# Substitutions in a nanobody against a bacterial transferase hexapeptide repeat protein

The target was a bacterial transferase hexapeptide repeat protein: MDASDKKLTEQIIAQNQRLLQNLDTQRHCSCEVRQLISEITGRSVPSSTEIRVPFYSDYGRNIKLGERVFINANVMMVDLGGITIEDDALIGPGAYLISVNHQLKPEHRKELQLKPVVIKKNAWIGAKATILPGVTVGENAVVAAGAVVSKNVPANTVVAGVPAKVIKKIED

The starting nanobody, numbered sequentially along its chain, was: QLQLVESGGGLVQAGGSLRLSCTASGSDYDMGWFRQGPGKEREFVAVITPNGSRTYYVDSVKGRFTISRDNAKNTLYLQMNSLKSEDTAVYYCAAREPVVLKQDYWGKGTRVTVSS

In silico complex, binder last:
């Protein structure tokens, strides 16, 4: 598909906004939440996965959710560059998962850089943490609350701070 | 790599109907139909989500064309009703790899000619 087709992109974004308004402002049971998220992403949401509202995305169509994922309230996903959340991951309230950058050079500033975010199995993203474009958070890793993660997080580690740095290793 | 095979194109009179088919080797793709008319740039016609829950149409075909998919058969369809001469084009099946790589796959196309 032509990623530069403005008419198609406008329709996708417009439908996503209508779905998000319904999801976030109307009363829903858990099954209805999963159904609306499945329409936002275009993919089935496993019955073992829970999303608390409000939920935000700008595109919606580039999100993939695994089994037994928990996404707390006020999570924002900038997903045009792709966001994958693998099995058993925990996403804390108010976290930002961001897959889009703009070019650093001023003369190219309006050009987008799309870099996927991957949250590996059983990773825990703390409240209000920011995961920047192109970051993979490794299996069982913990991102402390409020951290800004600009580099990959090794499996079985805890990272904290702005910019986030490894502060401990997690014992098996 | 994903292979896309279109069929169902042909010659049809204005007001008539035609059904295009596209066979793919998987079901976890956004899929769609694009067309290129004589002397024109390729434009999207219709797109459908992997689970079939959402569809998108270019304004000129809304109410006349219906995109659908049968994931058990890995087949994408375009039902084209009330055809007009401006629908004359080569129709391409396309698929987008999900999420990570943004890679697009294209069929070879099937010609649709609408005569008045």
């Amino acid at each position: 598909m032509d990623a530069s087709d403005k008419k198609l992109t406008e329709q996708i974004i417009a439908q996503n906004q209508r779905l998000l308004q319904n999801l976030d402002t109307q009363r829903h049971c858990s099954c209805e939440v999963r159904q609306l998220i499945s329409e936002i992403t275009g993919r089935s949401v496993p019955s073992s996965t829970e999303i608390r509202v409000p939920f935000y995305s700008d595109y919606g169509r580039n999100i993939k959710l695994g089994e037994r994922v928990f996404i707390n309230a006020n999570v924002m996903m900038v997903d045009l560059g792709g966001i994958t959340i693998e099995d058993d991951a925990l996403i804390g309230p108010g976290a930002y998962l961001i897959s889009v950058n703009h070019q650093l050079k001023p003369e190219h500033r309006k050009e987008l850089q799309l870099k996927p975010v991957v949250i590996k199995k059983n990773a825990w993203i703390g409240a209000k943490a920011t995961i920047l474009p192109g970051v993979t958070v490794g299996e069982n890793a913990v991102v402390a609350a409020g951290a800004v993660v600009s580099k990959n997080v090794p499996a079985n580690t805890v990272v904290a701070g702005v910019p986030a740095k490894v502060i401990k290793k997690i014992e098996d | 790599q994903l292979q896309l095979v279109e069929s169902g194109g042909g010659l049809v009179q204005a007001g008539g109907s035609l059904r295009l088919s596209c066979t793919a080797s998987g079901s976890d793709y956004d899929m769609g139909w694009f067309r290129q008319g004589p002397g024109k740039e390729r434009e999207f016609v219709a797109v459908i989500t992997p689970n079939g829950s959402r569809t998108y149409y270019v304004d000129s075909v809304k109410g006349r064309f219906t995109i659908s998919r049968d994931n058990a058969k890995n087949t994408l369809y375009l039902q084209m009703n009330s055809l007009k001469s401006e629908d004359t084009a080569v129709y391409y099946c396309a698929a987008r790899e999900p999420v990570v790589l943004k890679q697009d796959y294209w069929g070879k196309g099937t010609r649709v000619t609408v005569s008045s």

All structures and effects on binding described here were computed, so they are plausible estimates rather than measurements.

## The base of CDR3

The first candidate carried D104N, at a binder aspartate with no steady target contact. Swapping it in was predicted to give a stronger binder, and this became the template. Asn104 made no steady contact either, but binder Arg96 now hydrogen-bonded to target Asn62, close to the like charge of target Arg61. Removing the negative charge may have freed Arg96 to reach across.

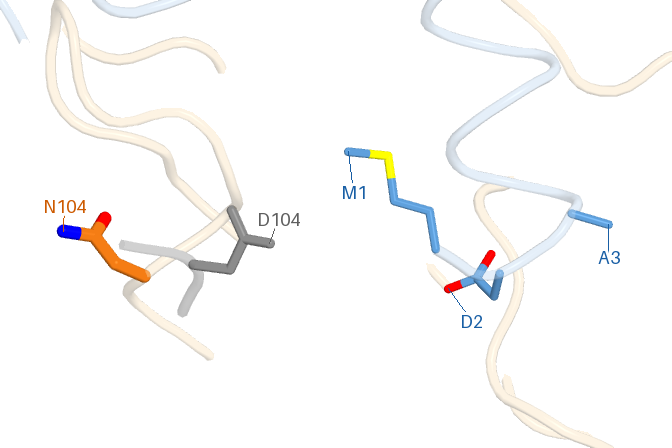
D104N with target Met1, Asp2 and Ala3, showing the old side chain in gray, the new one in orange and target residues in blue. In every panel, a dashed line is a polar contact in that particular model; the text follows the consensus of the predictions, so the two can differ.

## CDR1, CDR2 and accompanying sites in CDR3

D30Y/Y56F changed two partners of target Arg61: binder Asp30 formed a salt bridge with it, while binder Tyr56 hydrogen-bonded to it and lay against target Leu8, Gln11 and Ile12. Predicted affinity fell sharply. The nanobody could not be placed reliably, perhaps because both polar links to the arginine were removed.

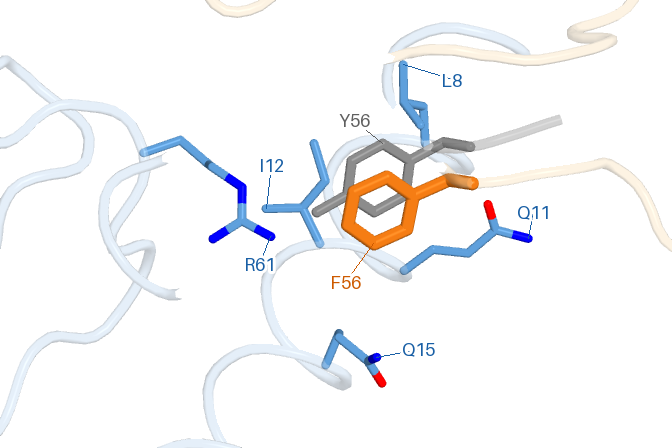
Y56F with target Leu8, Gln11, Ile12, Gln15 and Arg61.

R54Q neutralized a binder arginine that rested against target Gln15. Adding it made little difference to modelled binding, and it was not kept. Gln54 leaned on target Glu39 instead, and binder Asp28 lost its salt bridge to target Arg43. The charge at position 54 seemed dispensable.

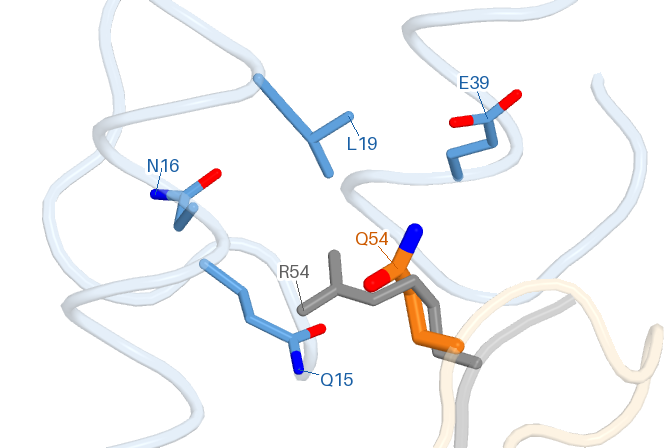
R54Q with target Gln15, Asn16, Leu19 and Glu39.

R54I/V99I replaced the same arginine along with binder Val99, which sat against target Gly82. The pair left a much weaker predicted binder. Ile54 met target Glu39, Ile99 only grazed target Gly81 and Pro116, and binder Arg96 lost its hydrogen bond to target Asn62. Extra bulk at position 99 may have displaced CDR3, although neither substitution was tested alone.

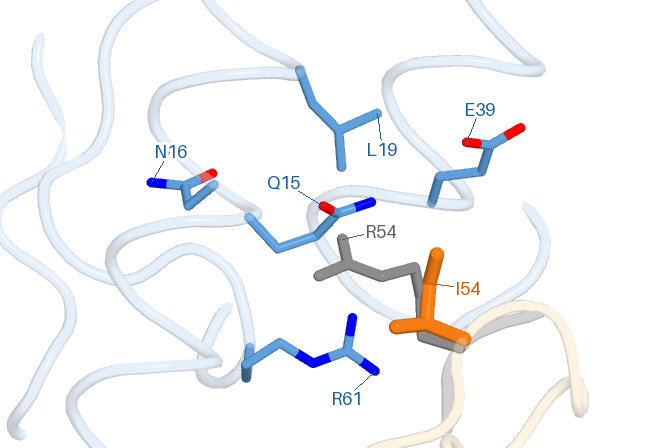
R54I with target Gln15, Leu19, Glu39 and Arg61.

D30Y by itself removed the binder carboxylate paired with target Arg61. Computed affinity dropped far below the template's, and no trustworthy complex emerged. This substitution was thus damaging even without Y56F, probably because a bulky neutral ring could not stand in for a compact counter-charge.

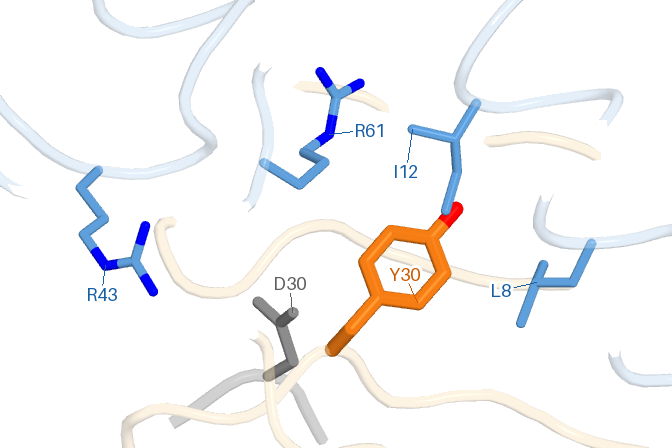
D30Y with target Leu8, Ile12, Arg43 and Arg61.

N51T/R96Y altered binder Asn51, which hydrogen-bonded to the backbone of target Ser38 and Gly42, and binder Arg96, the partner of target Asn62. Together they were expected to make binding much weaker. The binding mode became uncertain, and the loss could have come from either site or both.

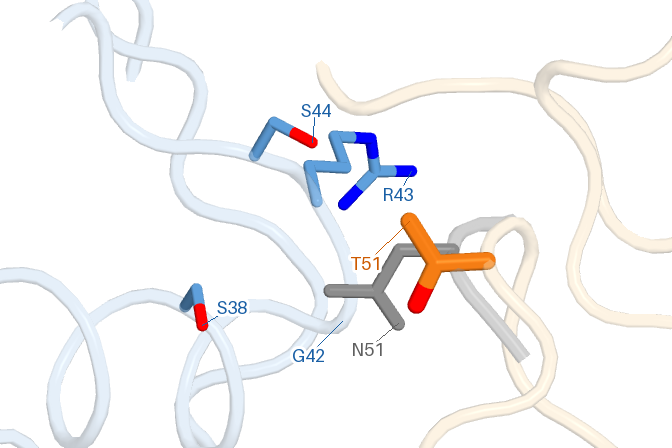
N51T with target Ser38, Gly42, Arg43 and Ser44.

N51D kept the shape of binder Asn51, which also nestled against target Gly42 and Arg43, but turned its amide into a carboxylate. This swap alone gave a far weaker binder in the prediction. Asp51 merely brushed target Gly42, Arg43 and Ser44, and the hydrogen bonds were gone. Backbone carbonyls at the end of the target helix probably needed a donor, which aspartate's side chain lacks.

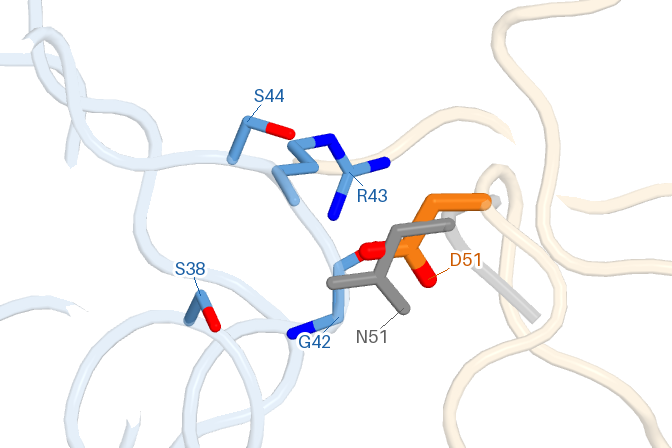
N51D with target Ser38, Gly42, Arg43 and Ser44.

## The CDR3 loop

V99G/V100T replaced two binder valines, the first against target Gly82 and the second just reaching target Asn62. Predicted affinity rose, and both substitutions joined D104N in the template. Gly99 and Thr100 each hydrogen-bonded to target Asn62 through their backbones, and binder Leu101 gained contact with target Tyr59. A less crowded, more flexible loop may have brought its main chain closer, though the credit belonged to the pair.

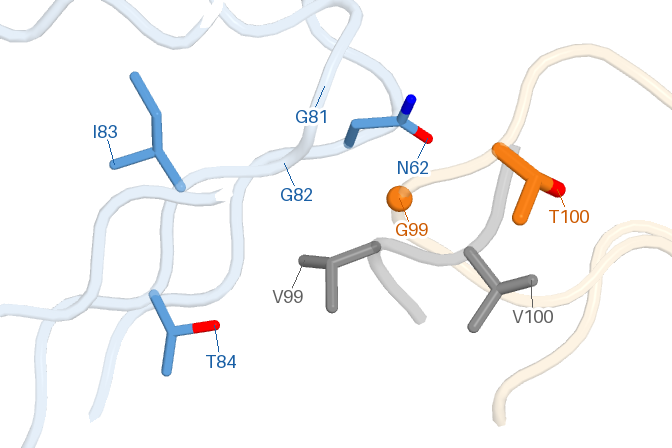
V99G/V100T with target Asn62, Gly81, Gly82, Ile83 and Thr84.

L101F enlarged a binder leucine lying among target Met1, Tyr59, Leu80 and Leu114. Modelled binding was essentially no different, so leucine stayed. Phe101 kept those neighbours except Tyr59, while binder Pro98 lost contact with target Arg43. This hydrophobic patch apparently accepted either side chain without rewarding size.

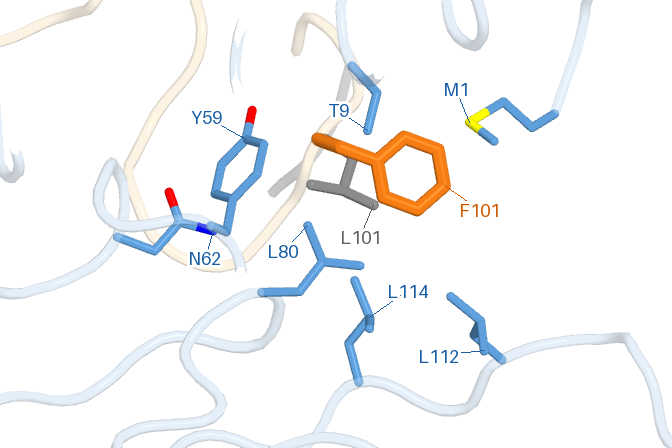
L101F with target Met1, Tyr59, Leu80 and Leu114.

R54Q/Q103F changed binder Arg54, by now hydrogen-bonded to target Gln15 and salt-bridged to Glu39, and binder Gln103, which skimmed target Asp5 and Leu8. The candidate was predicted to bind about equally well and was not carried forward. Gln54 retained the hydrogen bond and Phe103 settled against target Leu8, while the contacts of binder Pro98 with target Lys64 and binder Leu101 with target Met1 lapsed. Small gains and losses may have cancelled.

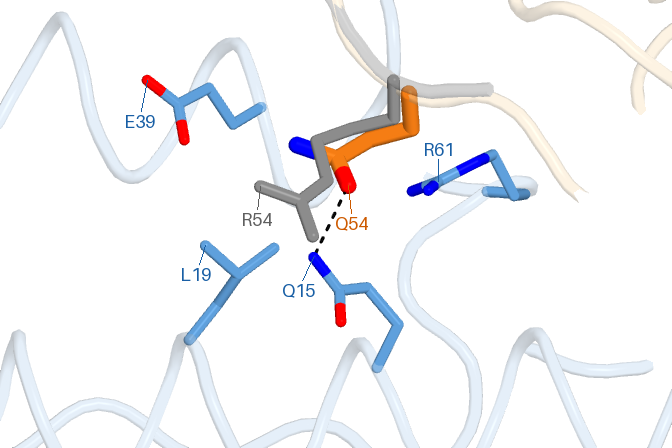
R54Q with target Gln15, Leu19, Glu39 and Arg61.

P98F put an aromatic ring where the binder's proline had touched target Arg43 and Lys64. Computed affinity increased, and this candidate became the template. Phe98 kept both contacts and extended over target Asn62, Ile63 and Gly82. Binder Arg96 also came against target Tyr59 and Arg61, and binder Phe44 against target Gln11. The ring probably covered surface along the target strand that proline could not reach.

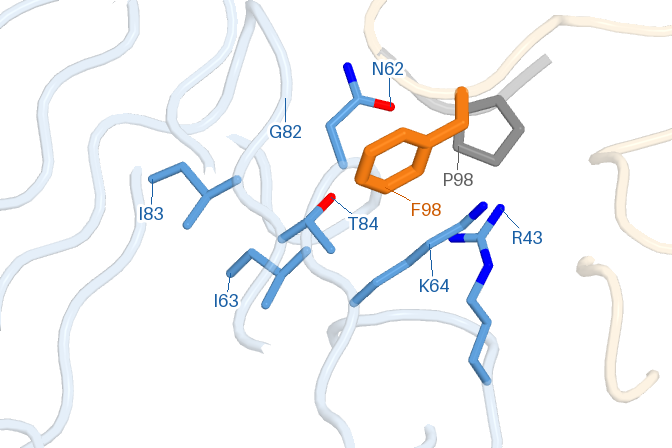
P98F with target Arg43, Asn62, Ile63, Lys64 and Gly82.

R96M/G99T changed two binder residues hydrogen-bonded to target Asn62, with Arg96 also lying along target Tyr59 and Arg61. Adding the pair was predicted to weaken binding greatly. Met96 made only glancing contact with target Leu8 and Tyr59, and Thr99 sat against target Gly82 as valine had. The bonds to target Asn62 from binder positions 96, 99 and 100 disappeared, as did that from binder Tyr56 to target Arg61. A branched residue at 99 may have undone the loop's close approach, but losing the arginine could have mattered as much.

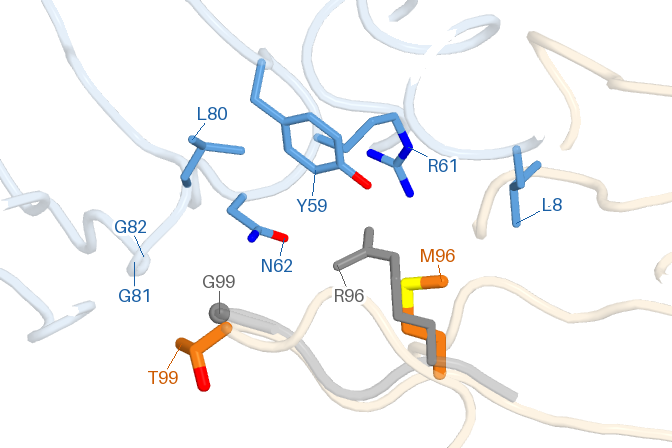
R96M/G99T with target Leu8, Tyr59, Arg61, Asn62 and Gly82.

## CDR2 and CDR3 around target Arg61

R54K exchanged one positive binder residue for another, where arginine lay against target Gln15 and Leu19 and paired with Glu39. The swap left a comparable predicted binder, and the template was unchanged. Lysine reproduced these contacts, salt bridge included, which likely explained the tie.

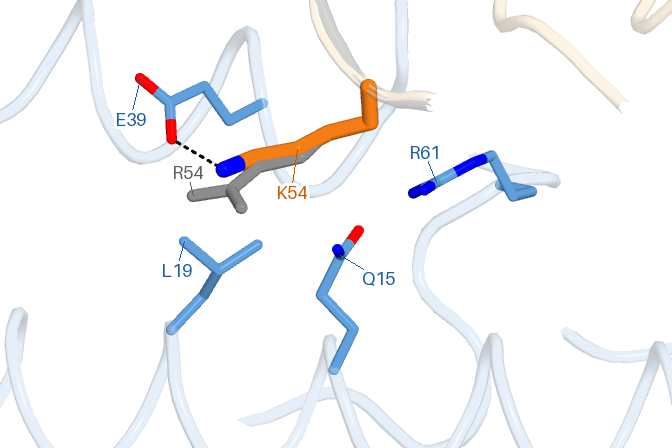
R54K with target Gln15, Leu19, Glu39 and Arg61.

F98N/Q103Y removed the binder's ring from the surface around target Ile63 and replaced binder Gln103, on the fringe of target Asp5 and Leu8. Predicted affinity fell steeply. Asn98 still reached target Arg43, Asn62 and Lys64, but not Ile63 or Gly82, and packing loosened at binder Asp30, Phe44 and Arg96. Tyr103 met target Leu8 as the tolerated Phe103 had, making F98N the likelier cause, though it was not isolated.

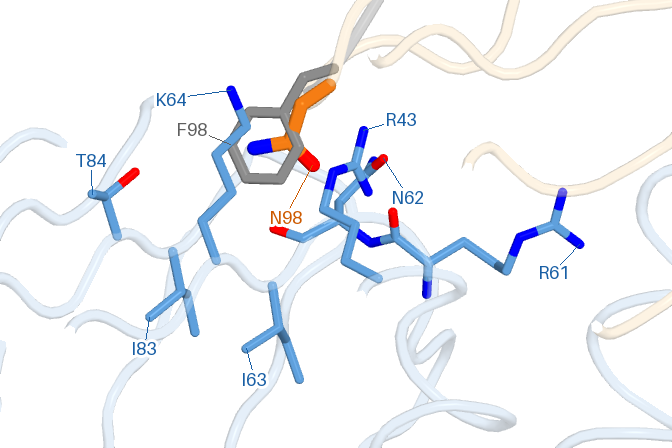
F98N with target Arg43, Asn62, Ile63 and Lys64.

Y56H/F98M replaced the same phenylalanine together with binder Tyr56, which lay along the target helix from Leu8 to Gln15 and hydrogen-bonded to target Gln15 and Arg61. Binding was expected to be far weaker. The nanobody shifted, bringing His56 to target Arg18 and Met98 to target Gly42 and Arg61, while binder Asp28 lost its salt bridges to target Arg43 and Lys64. One or both original rings presumably helped hold the interface in register.

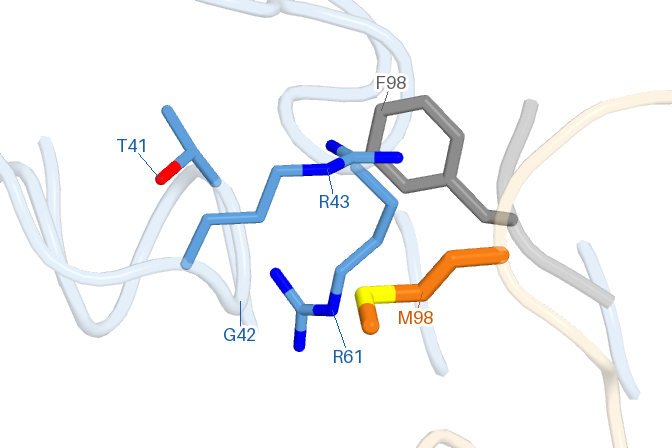
F98M with target Thr41, Gly42, Arg43 and Arg61, the old binder laid onto the new pose.

R96D reversed the charge of the binder arginine that hydrogen-bonded to target Asn62 and lay against target Tyr59 and Arg61. Swapping it in gave a much poorer predicted binder, with no dependable placement on the target. An acid might seem the natural neighbour for target Arg61, but arginine's reach and hydrogen-bond donors apparently outweighed any repulsion.

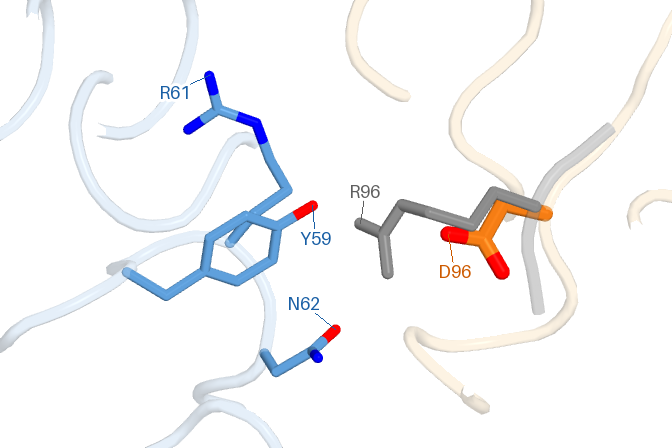
R96D with target Tyr59, Arg61 and Asn62, the variant laid onto the earlier design's pose.

## The whole interface

The best design carried P98F/V99G/V100T/D104N and was predicted to bind far better than the starting nanobody, with a confidently modelled interface.

Its sequence was: QLQLVESGGGLVQAGGSLRLSCTASGSDYDMGWFRQGPGKEREFVAVITPNGSRTYYVDSVKGRFTISRDNAKNTLYLQMNSLKSEDTAVYYCAAREFGTLKQNYWGKGTRVTVSS

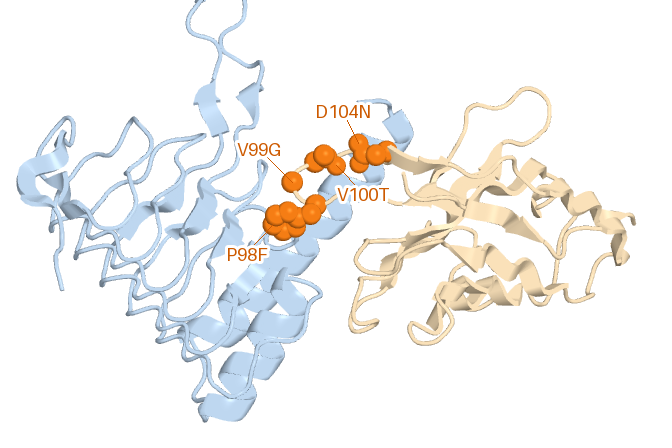
The final complex, with the target pale blue, the binder pale orange and side chains that differ from the start as orange spheres.

The predictions favored a binder with three well-matched polar side chains: aspartate at 30 for target Arg61, asparagine at 51 for the target backbone near Ser38 and Gly42, and arginine at 96 for target Asn62. In CDR3 they also favored phenylalanine at 98, a Gly99–Thr100 pair offering its backbone to target Asn62, and neutral asparagine at 104. Binder Phe44, Val47 and Tyr56 covered the target helix around Leu8, although none was varied alone.

There was latitude at binder position 54, where arginine, lysine and glutamine served alike, and at 101, which took leucine or phenylalanine. The clearest things to avoid were an acid at 51 or 96 and a bulky neutral ring at 30. On the weaker evidence of paired substitutions, the predictions also argued against branched side chains at 99 and against giving up the ring at 98.